A helical minibinder against a bacterial DUF4437 domain, variant by variant

The target is a DUF4437 domain-containing protein from Bacteria, and its sequence is: MKRVVAHTRELEWVDGPYPGVKMKVFPSDIESGTYTILLDVPPGARLEQHDEPLNEVFYILSGTVTIEGKACTEGTYYFTPAGMSHGPFETQEGCLILVTKFSR
The starting binder is an 89-residue helical minibinder: MSEKIFRIITVFDLSKGSSGASADEVVLMIAKNYGVSANEVTDILFDFLDATLERMKDEPGDPYYKFAKKARADLEEGKKYLKENGLDN

Here is the predicted structure of the unmutated complex.
């Protein structure tokens, strides 16, 4: 495992698994079982409820996302342990979310 | 591990872990994202999943082991679909 310093302007936006969702993948070490992505979620998007195979942290950098019926804004930290279901996630105005996934 | 390989694995892991997208759809999206062939993507992903399942073989109840096992089965089906439809270049 090695130290990483990266600014998002050095990373490229790529397509995510939902329509219109874009993401940036931060450099990491897959053997650590940890990765971090930046999600750009467009206005009107809905990400369906799903089980998380890894521990997952969401941190809302901007915008508003409704998580399981509750409106969450910039500064919200949302942790889901591996094996737990979470969602749905909805956003009317769009949002920018930092997501870290890790195993242990 | 090369940065490209890591990015391919990460996008697959995230996509299969967070959506209902089929493995063939995810493979094609990754191939487009990084300008590589679907066959290169599937080769990398099979290597990763096989290594993961071997490493975790004594943890069959682990949520990630269960995910990896299902993801590998989905990837087999996705590879077959891509080949049958001429999309596996």
């Amino acid at each position: 495992m090695k130290r990483v310093v990266a600014h998002t302007r050095e990373l490229e936006w790529v397509d995510g698994p939902y329509p219109g969702v874009k993401m940036k993948v931060f450099p990491s070490d897959i053997e650590s079982g940890t990765y971090t992505i930046l999600l750009d979620v467009p206005p009107g998007a809905r990400l369906e409820q799903h089980d998380e195979p890894l521990n997952e942290v969401f941190y809302i950098l901007s915008g508003t996302v409704t998580i399981e019926g509750k409106a969450c804004t910039e500064g919200t930290y949302y942790f889901t342990p591996a094996g737990m279901s979470h969602g749905p996630f909805e956003t009317q105005e769009g949002c920018l979310i930092l997501v870290t996934k890790f195993s242990r | 591990m090369s940065e490209k390989i890591f990015r391919i694995i990460t996008v697959f892991d995230l996509s299969k872990g967070s959506s209902g997208a089929s493995a063939d759809e995810v493979v094609l999206m990754i191939a487009k994202n990084y300008g590589v062939s679907a066959n290169e993507v599937t080769d990398i992903l099979f290597d990763f999943l096989d290594a993961t399942l071997e490493r975790m073989k004594d943890e069959p109840g682990d949520p990630y082991y269960k995910f990896a096992k299902k993801a590998r089965a989905d990837l087999e089906e996705g590879k077959k679909y891509l080949k049958e439809n001429g999309l596996d270049n």

All structures and binding effects below are computed, and nothing here has been measured in a lab.

The site on the target is a patch of β-sheet with loops around it. Met23, Val25, Tyr35, Ile37 and Leu39 on the strands give it a greasy, partly aromatic floor. Around that sit the loop from Val14 to Tyr18, a short helical stretch with Ile30 and Glu31, the Pro53-Leu54 loop, the Ala82-Gly83 turn, and Arg104 at the chain end. In the starting model, binder helix 1 (Phe6, Arg7, Thr10, Val11, Asp13, Leu14) lies over the floor. Helix 2 (Met29, Asn33) meets the Val14 loop, helix 3 puts Phe48 on Ile30, and helix 4 (Pro63, Tyr64, Phe67) covers Pro53 and its neighbors. Glu59 and Asp62, in the loop before helix 4, both form salt bridges with Arg104. Each variant below is built on the best design so far, which I call the reference.

The first variant combines N33R and E59K. Asn33, on helix 2, packs against the target's Val14 and Asp15 and its side chain hydrogen-bonds to the backbone of Asp15. Glu59 pairs with the target's Arg104. In this variant, the binder's predicted hold on the target is much weaker, so the reference stays. The model no longer places either new side chain with any confidence, so there are no new contacts to read. One likely factor is charge, since E59K swaps an attraction to Arg104 for a repulsion, but the two substitutions can't be separated.

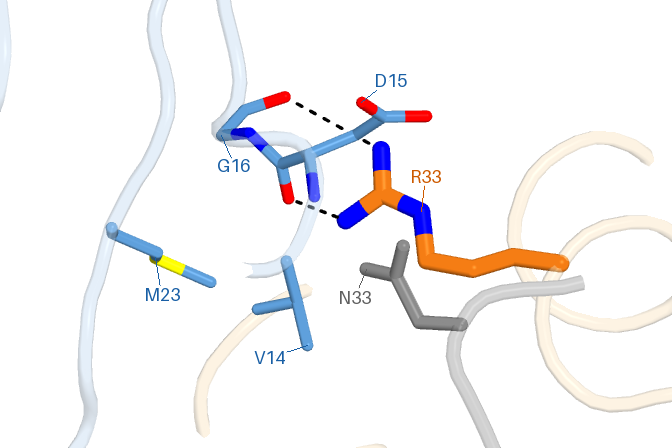
N33R, with the old side chain in gray, the new one in orange and the target's Val14, Asp15, Gly16 and Met23 in blue. Here and below, any dashes link polar atoms that lie close in one sampled model; the text goes by what most predictions agree on, which may be fewer bonds.

Next is S19Q. Ser19 sits in the loop after helix 1 and packs on the target's Tyr18. The substitution is predicted to render the binder less potent than the reference, which is kept. Gln19 makes only marginal contact with Tyr18. Neighbors compensate a little, with Leu14 reaching the target's Pro17 and Ser18 touching Tyr18, but Asn33 loses its packing on Asp15. Probably the longer, polar side chain doesn't settle against the ring as the small serine does.

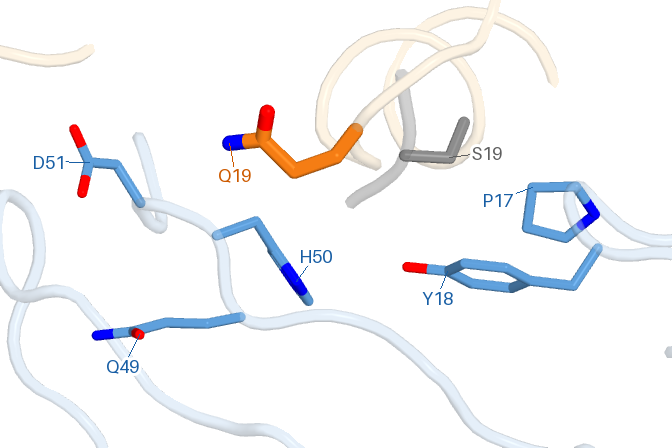
S19Q, shown with the target's Pro17, Tyr18, Gln49, His50 and Asp51.

The third variant is F6K. Phe6, near the start of helix 1, packs on the target's Ser28, Asp29, Ile30 and Tyr35. Following F6K, the complex is predicted to be more stable, and Lys6 goes into the reference. Its side chain hydrogen-bonds to the backbone of Ser28 and still packs on Ile30. Elsewhere, Ser19 gains Pro17 while Met1 loses Ile30. The likely reason is that this edge of the site has polar groups that a lysine can bond to and a phenylalanine can't.

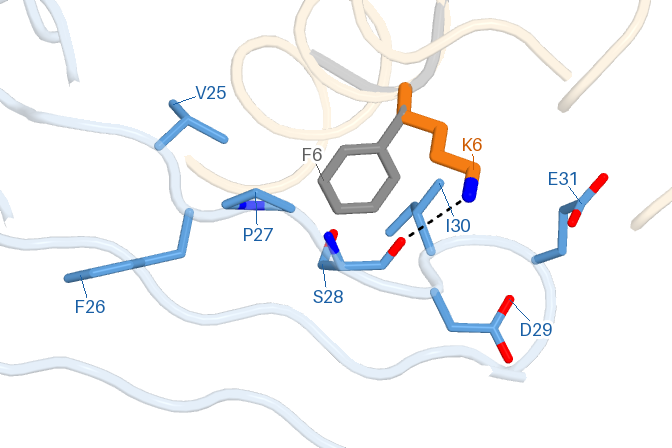
F6K, shown with the target's Val25 to Glu31 stretch, including Ser28 and Ile30.

D13S comes next. Asp13, on helix 1, hydrogen-bonds to the target's Tyr35 and packs against it. The predicted effect of D13S on binding is negative, and Asp13 stays. Ser13 still packs on Tyr35, but the hydrogen bond is gone, which plausibly accounts for the loss.

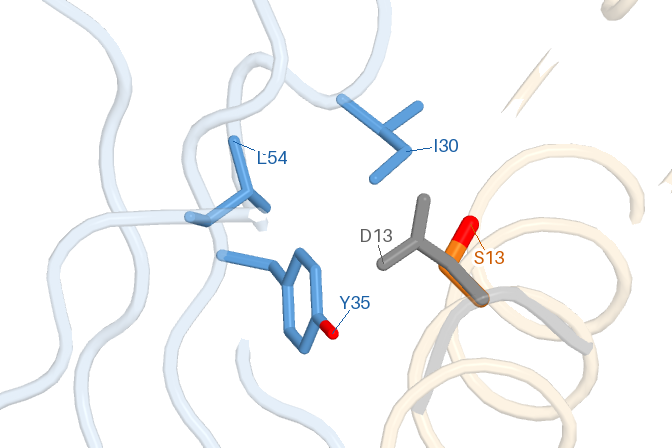
D13S, shown with the target's Ile30, Tyr35 and Leu54.

The following variant changes three helix 4 residues together: P63I, Y64F and F67L. Pro63 packs on the target's Pro53, Ala82 and Gly83, Tyr64 on Pro53 and Leu54, and Phe67 on Pro53. With all three in place, the binder's modelled grip on the target is much weaker, and the reference is unchanged. Ile63 only grazes Pro53, and Phe64 turns to Gly33, Leu54 and Ser103, while Leu67 keeps Pro53. Farther off, Leu14 gains Lys101, but Lys6 loses its hydrogen bond to Ser28. The helix seems to fit its loop less well, though nothing here says which substitution matters most.

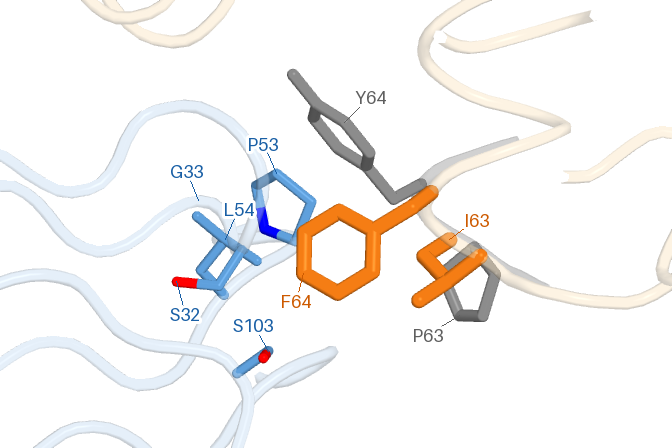
P63I and Y64F, with the old binder laid onto the new pose and the target's Ser32, Gly33, Pro53, Leu54 and Ser103 drawn.

Position 13 returns with D13L, which again replaces the aspartate that bonds to and packs on the target's Tyr35. D13L is predicted to make the binder less potent than the reference, so Asp13 remains. Leu13 packs on both Ile30 and Tyr35, one more residue than before, but it can't hydrogen-bond. In this background, the added greasy contact doesn't seem to repay the lost bond.

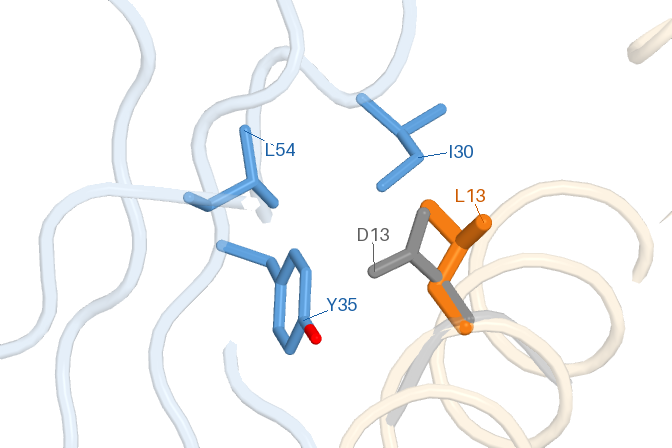
D13L, shown with the target's Ile30, Tyr35 and Leu54.

Y34N moves to helix 2, where Tyr34 packs on the target's Val14. Following Y34N, the complex is expected to be less stable, and the tyrosine is kept. Asn34 has no steady contact with the target. A short polar side chain is a poor substitute for an aromatic ring beside a valine.

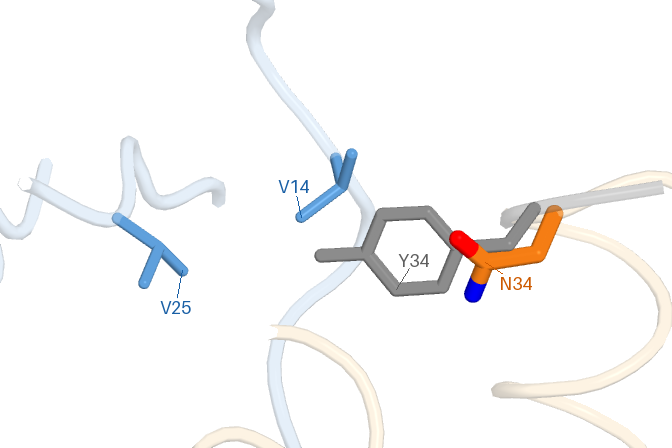
Y34N, shown with the target's Val14 and Val25.

The next variant pairs L14Y with E59A. Leu14, on helix 1, packs on the target's Met23 and Ile37, and its backbone hydrogen-bonds to Tyr35. Glu59 holds its salt bridge with Arg104. The predicted effect of the pair on binding is positive, and both substitutions are carried forward. Tyr14 packs on Pro17, Met23, Tyr35, Ile37 and Leu39 and keeps the backbone bond. Ala59 touches nothing, and Val11 loses Met23. The larger aromatic side chain covering more of the floor is the likely gain, but the pair is only tested together.

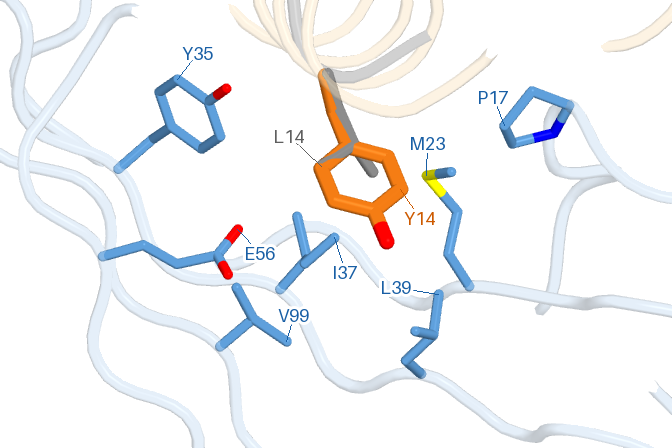
L14Y, shown with the target's Pro17, Met23, Tyr35, Ile37, Leu39, Glu56 and Val99.

T10I and D13W are tried together next. Thr10 packs on the target's Val25 and Tyr35, and Asp13 has its hydrogen bond to Tyr35. In this variant, the binder's hold on the target is predicted to be much weaker, and neither substitution is kept. The binder shifts on the site: Ile10 now packs on Ile30, and Trp13 finds no steady partner. Arg7 gains Pro27 and Ile8 gains Val14 and Val25, but Lys6 and Ile9 lose their contacts with the target. Bulk at these two positions is probably hard to accommodate in the original pose.

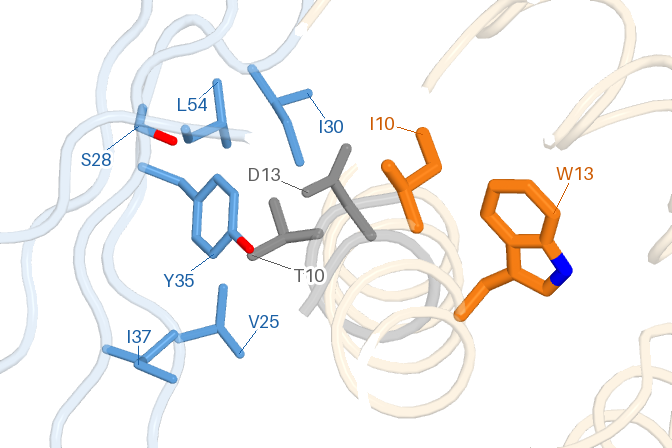
T10I and D13W, shown with the target's Val25, Ser28, Ile30, Tyr35, Ile37 and Leu54.

N33Q tests a side chain one carbon longer than the asparagine that packs on the target's Val14 and Asp15 and bonds to the Asp15 backbone. It is predicted to leave the binder less potent than the reference, and Asn33 stays. Gln33 packs only on Val14. Val11 regains Met23, but Met29 loses Gly16 and Tyr34 loses Val14. The same chemical group on a longer arm appears to miss the bond.

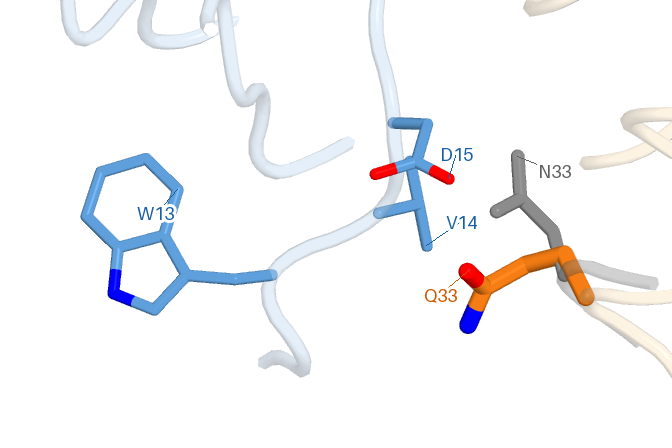
N33Q, shown with the target's Trp13, Val14 and Asp15.

The next variant combines Y14W and P63L. Tyr14 covers the target's Pro17, Met23, Tyr35, Ile37 and Leu39, and Pro63 packs on Pro53, Ala82 and Gly83. Following these substitutions, the complex is predicted to be about equally stable, and the reference isn't replaced. Trp14 gains Tyr18 and Lys101, loses Met23 and keeps its backbone bond to Tyr35. Leu63 holds only Ala82, Tyr64 loses Pro53, and Val11 picks up Met23. Gains at one end may be offsetting losses at the other, but the pair can't show that.

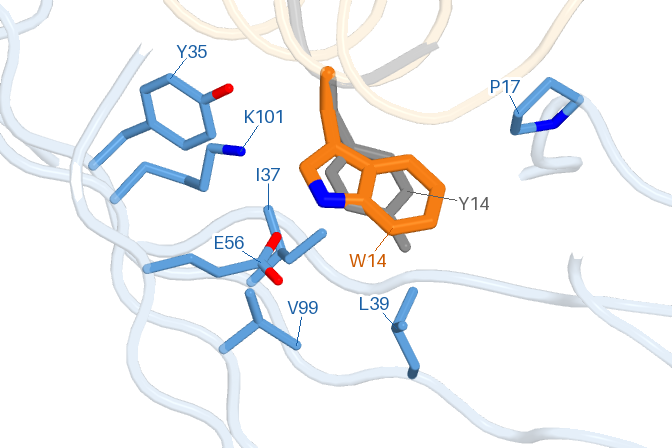
Y14W, shown with the target's Pro17, Tyr35, Ile37, Leu39, Glu56, Val99 and Lys101.

D13Y comes with A59M. Asp13 still bonds to the target's Tyr35, while Ala59 has no steady contact. The computed effect on binding is strongly negative, and the reference stands. Neither new side chain touches the target steadily, and the pose shifts. Ile8 moves onto Val14 and Val25 and Thr10 onto Ile30, while Lys6 and Ile9 come away from Ile30 and Lys6 loses its bond to Ser28. A large ring at position 13 may not fit beneath the helix, though A59M could contribute.

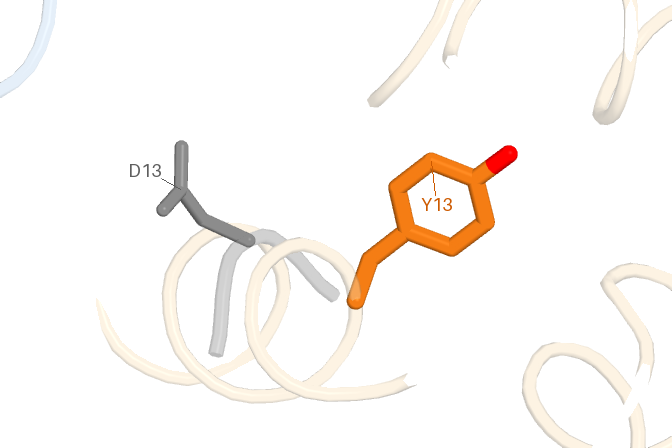
D13Y, with the old binder laid onto the new pose and no target residue close enough to be drawn.

The next variant has three substitutions, D13L, Y14W and G20P. Asp13 and Tyr14 have the contacts already described, and Gly20, in the loop after helix 1, touches nothing. In this variant, the binder's hold on the target is predicted to be stronger, and all three join the reference. Leu13 packs on the target's Ile30 and Tyr35, Trp14 keeps every contact Tyr14 had, and Pro20 packs on Tyr18. Val11 gains Met23, Met29 gains Pro17, and Arg55 hydrogen-bonds to the backbone of Glu31. The broader nonpolar cover is a reasonable explanation. D13L lost on its own earlier, in a different background, so its part here is unclear.

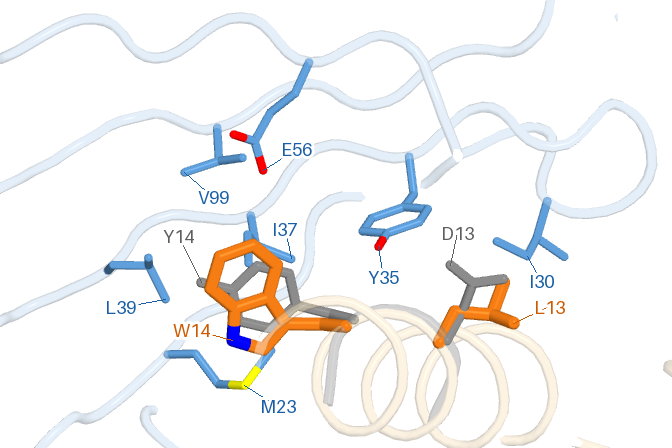
D13L and Y14W, shown with the target's Met23, Ile30, Tyr35, Ile37, Leu39, Glu56 and Val99.

T10W, L13V and W14R change the same helix face. Thr10 packs on the target's Val25 and Tyr35, Leu13 on Ile30 and Tyr35, and Trp14 on the floor from Pro17 to Leu39. Together they are predicted to render the binder far less potent than the reference, which is kept. The pose shifts. Trp10 packs on Val25, Tyr35 and Ile37, but Val13 just brushes Leu54. Arg14 keeps Pro17 and forms a salt bridge with Glu56, yet it sits near the like-charged Lys101. Met1 and Ser19 also lose contacts. One new salt bridge probably can't replace the tryptophan's broad packing.

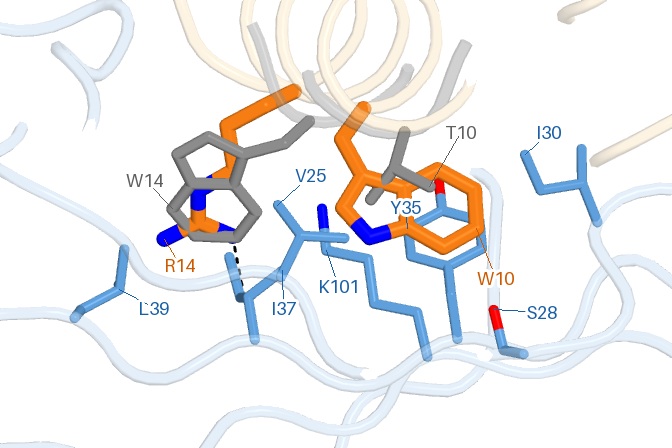
T10W and W14R, shown with the target's Val25, Ser28, Ile30, Tyr35, Ile37, Leu39 and Lys101.

N33D puts a negative charge where Asn33 packs on the target's Val14 and Asp15 and bonds to the Asp15 backbone. Following N33D, the complex is predicted to be less stable, and the asparagine stays. Asp33 keeps the backbone bond but loses Val14 and sits close to the like-charged Asp15, so repulsion is the likely cost. Ser18 and Tyr64 gain hydrogen bonds, to Lys101 and the Ile30 backbone, while Lys6 loses both of its contacts.

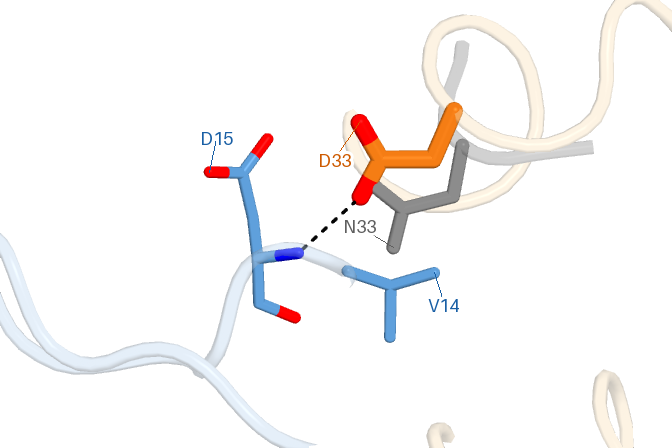
N33D, shown with the target's Val14 and Asp15.

E3D, L13E and M29R come as a set. Glu3 only just reaches the target's Pro27, Leu13 packs on Ile30 and Tyr35, and Met29 packs on Asp15, Gly16 and Pro17. The predicted effect on binding is negative, and none is carried forward. Asp3 touches nothing. Glu13 bonds to Tyr35 but gives up Ile30, and Arg29 bonds to the Gly16 backbone but gives up Pro17. Trp14's backbone bond to Tyr35 and Phe48's packing on Ile30 also go. Polar contacts seem to be bought with nonpolar ones, and the blame can't be divided.

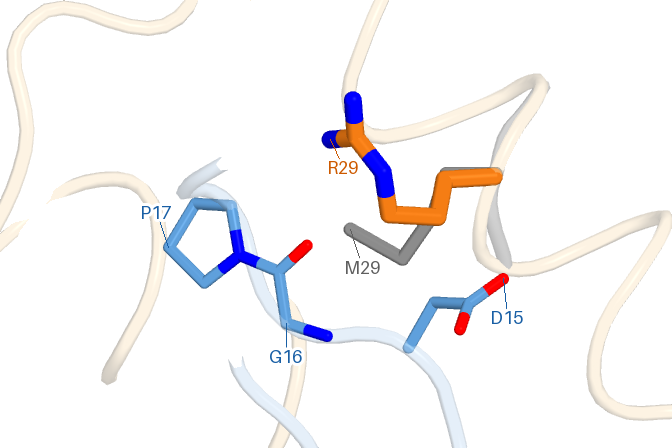
M29R, shown with the target's Asp15, Gly16 and Pro17.

K6R is paired with G17Q. Lys6 bonds to the target's Ser28 backbone and packs on Ile30, while Gly17 lies at the fringe of His50, Asp51 and Pro53. In this variant, the binder's predicted hold on the target is roughly unchanged, and the reference stays as it is. Arg6 repeats both lysine contacts, as expected from another long, positive side chain. Gln17 bonds to Tyr35 and Lys101 and packs on Pro53, but Pro63 loses Ala82 and Tyr64 loses Pro53, which may cancel the gain.

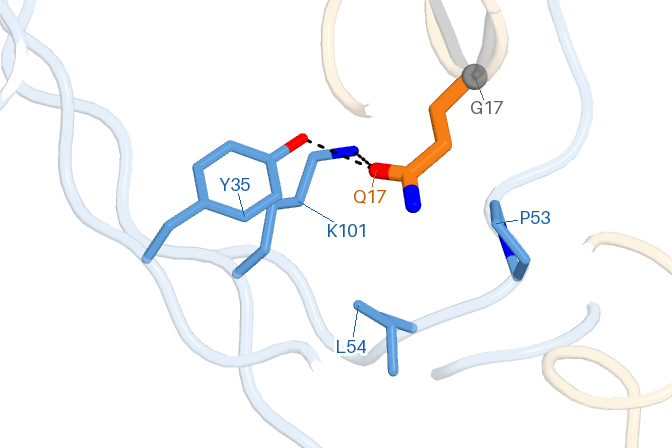
G17Q, shown with the target's Tyr35, Pro53, Leu54 and Lys101.

The last variant joins E3T, T10N and Y64F. Glu3 barely meets the target's Pro27, Thr10 packs on Val25 and Tyr35, and Tyr64 packs on Pro53 and Leu54 with a backbone-to-backbone hydrogen bond to Pro53. The set is predicted to leave the binder far less potent than the reference. Thr3 touches nothing, and Asn10 keeps its old contacts and adds Ile30. Phe64 swings to Ser32, Gly33 and Leu54, losing Pro53 altogether. Lys6 loses its contacts and Trp14 its backbone bond. The slip at helix 4 may matter, but the contacts don't settle which substitution is responsible.

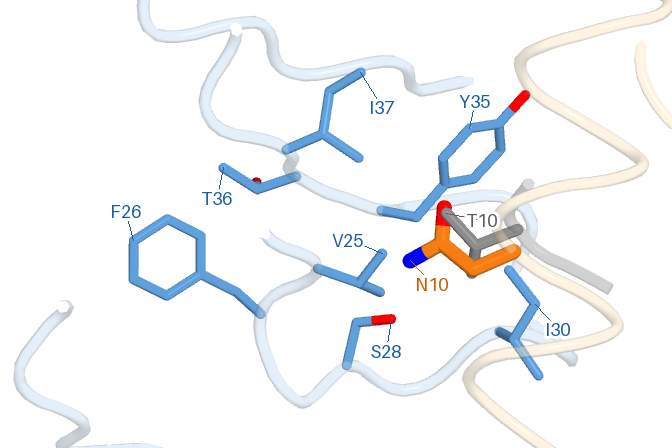
T10N, shown with the target's Val25, Phe26, Ser28, Ile30, Tyr35, Thr36 and Ile37.

The best design overall is therefore the one carrying F6K, D13L, L14W, G20P and E59A, and it is predicted to bind far better than the starting binder: MSEKIKRIITVFLWSKGSSPASADEVVLMIAKNYGVSANEVTDILFDFLDATLERMKDAPGDPYYKFAKKARADLEEGKKYLKENGLDN

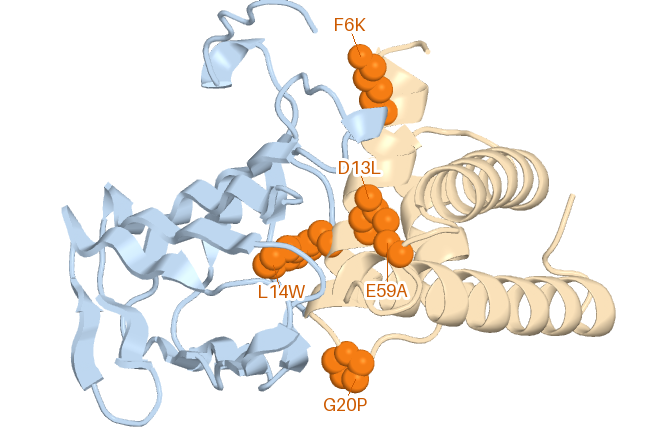
The whole final complex, with the target in pale blue, the binder in pale orange, and the side chains that differ from the start as orange spheres.

As for what this target wants from a binder, the predictions favor a broad aromatic side chain at position 14, over the floor made by Met23, Tyr35, Ile37 and Leu39. Tyrosine and tryptophan both appear in improved designs, always with other substitutions, while arginine appears in a much weaker one. Position 6 favors a long, positive side chain that bonds to the Ser28 backbone and lies on Ile30. Lysine beats phenylalanine there on its own, and arginine looks similar.

Position 33 favors asparagine specifically. Glutamine and aspartate each lose when tested alone, so both length and charge seem to matter beside Asp15. Position 34 wants its tyrosine against Val14, and position 19 does better with a small serine than with glutamine near Tyr18. Proline at 20 fits a design that improves, though its own share is unknown.

Position 13 depends on its surroundings. Aspartate beats serine and leucine in the earlier background, yet leucine sits in the best design beside Trp14 and Pro20. Tryptophan and tyrosine there both come with shifted poses and large predicted losses, so big rings look risky. Thr10 is best left alone on present evidence, since all three replacements fall in much weaker combinations. The same caution applies to Tyr64, whose change to phenylalanine twice accompanies a large loss and a drift away from Pro53.

At the edge, Asp62 still pairs with Arg104 in the best design, and the alanine at 59 is tolerated there. A positive charge facing Arg104 is best avoided, as is a negative one facing Asp15. More generally, the predictions favor nonpolar cover over the floor and well-placed hydrogen bonds at the rim, and they count against trading the first for a new polar contact.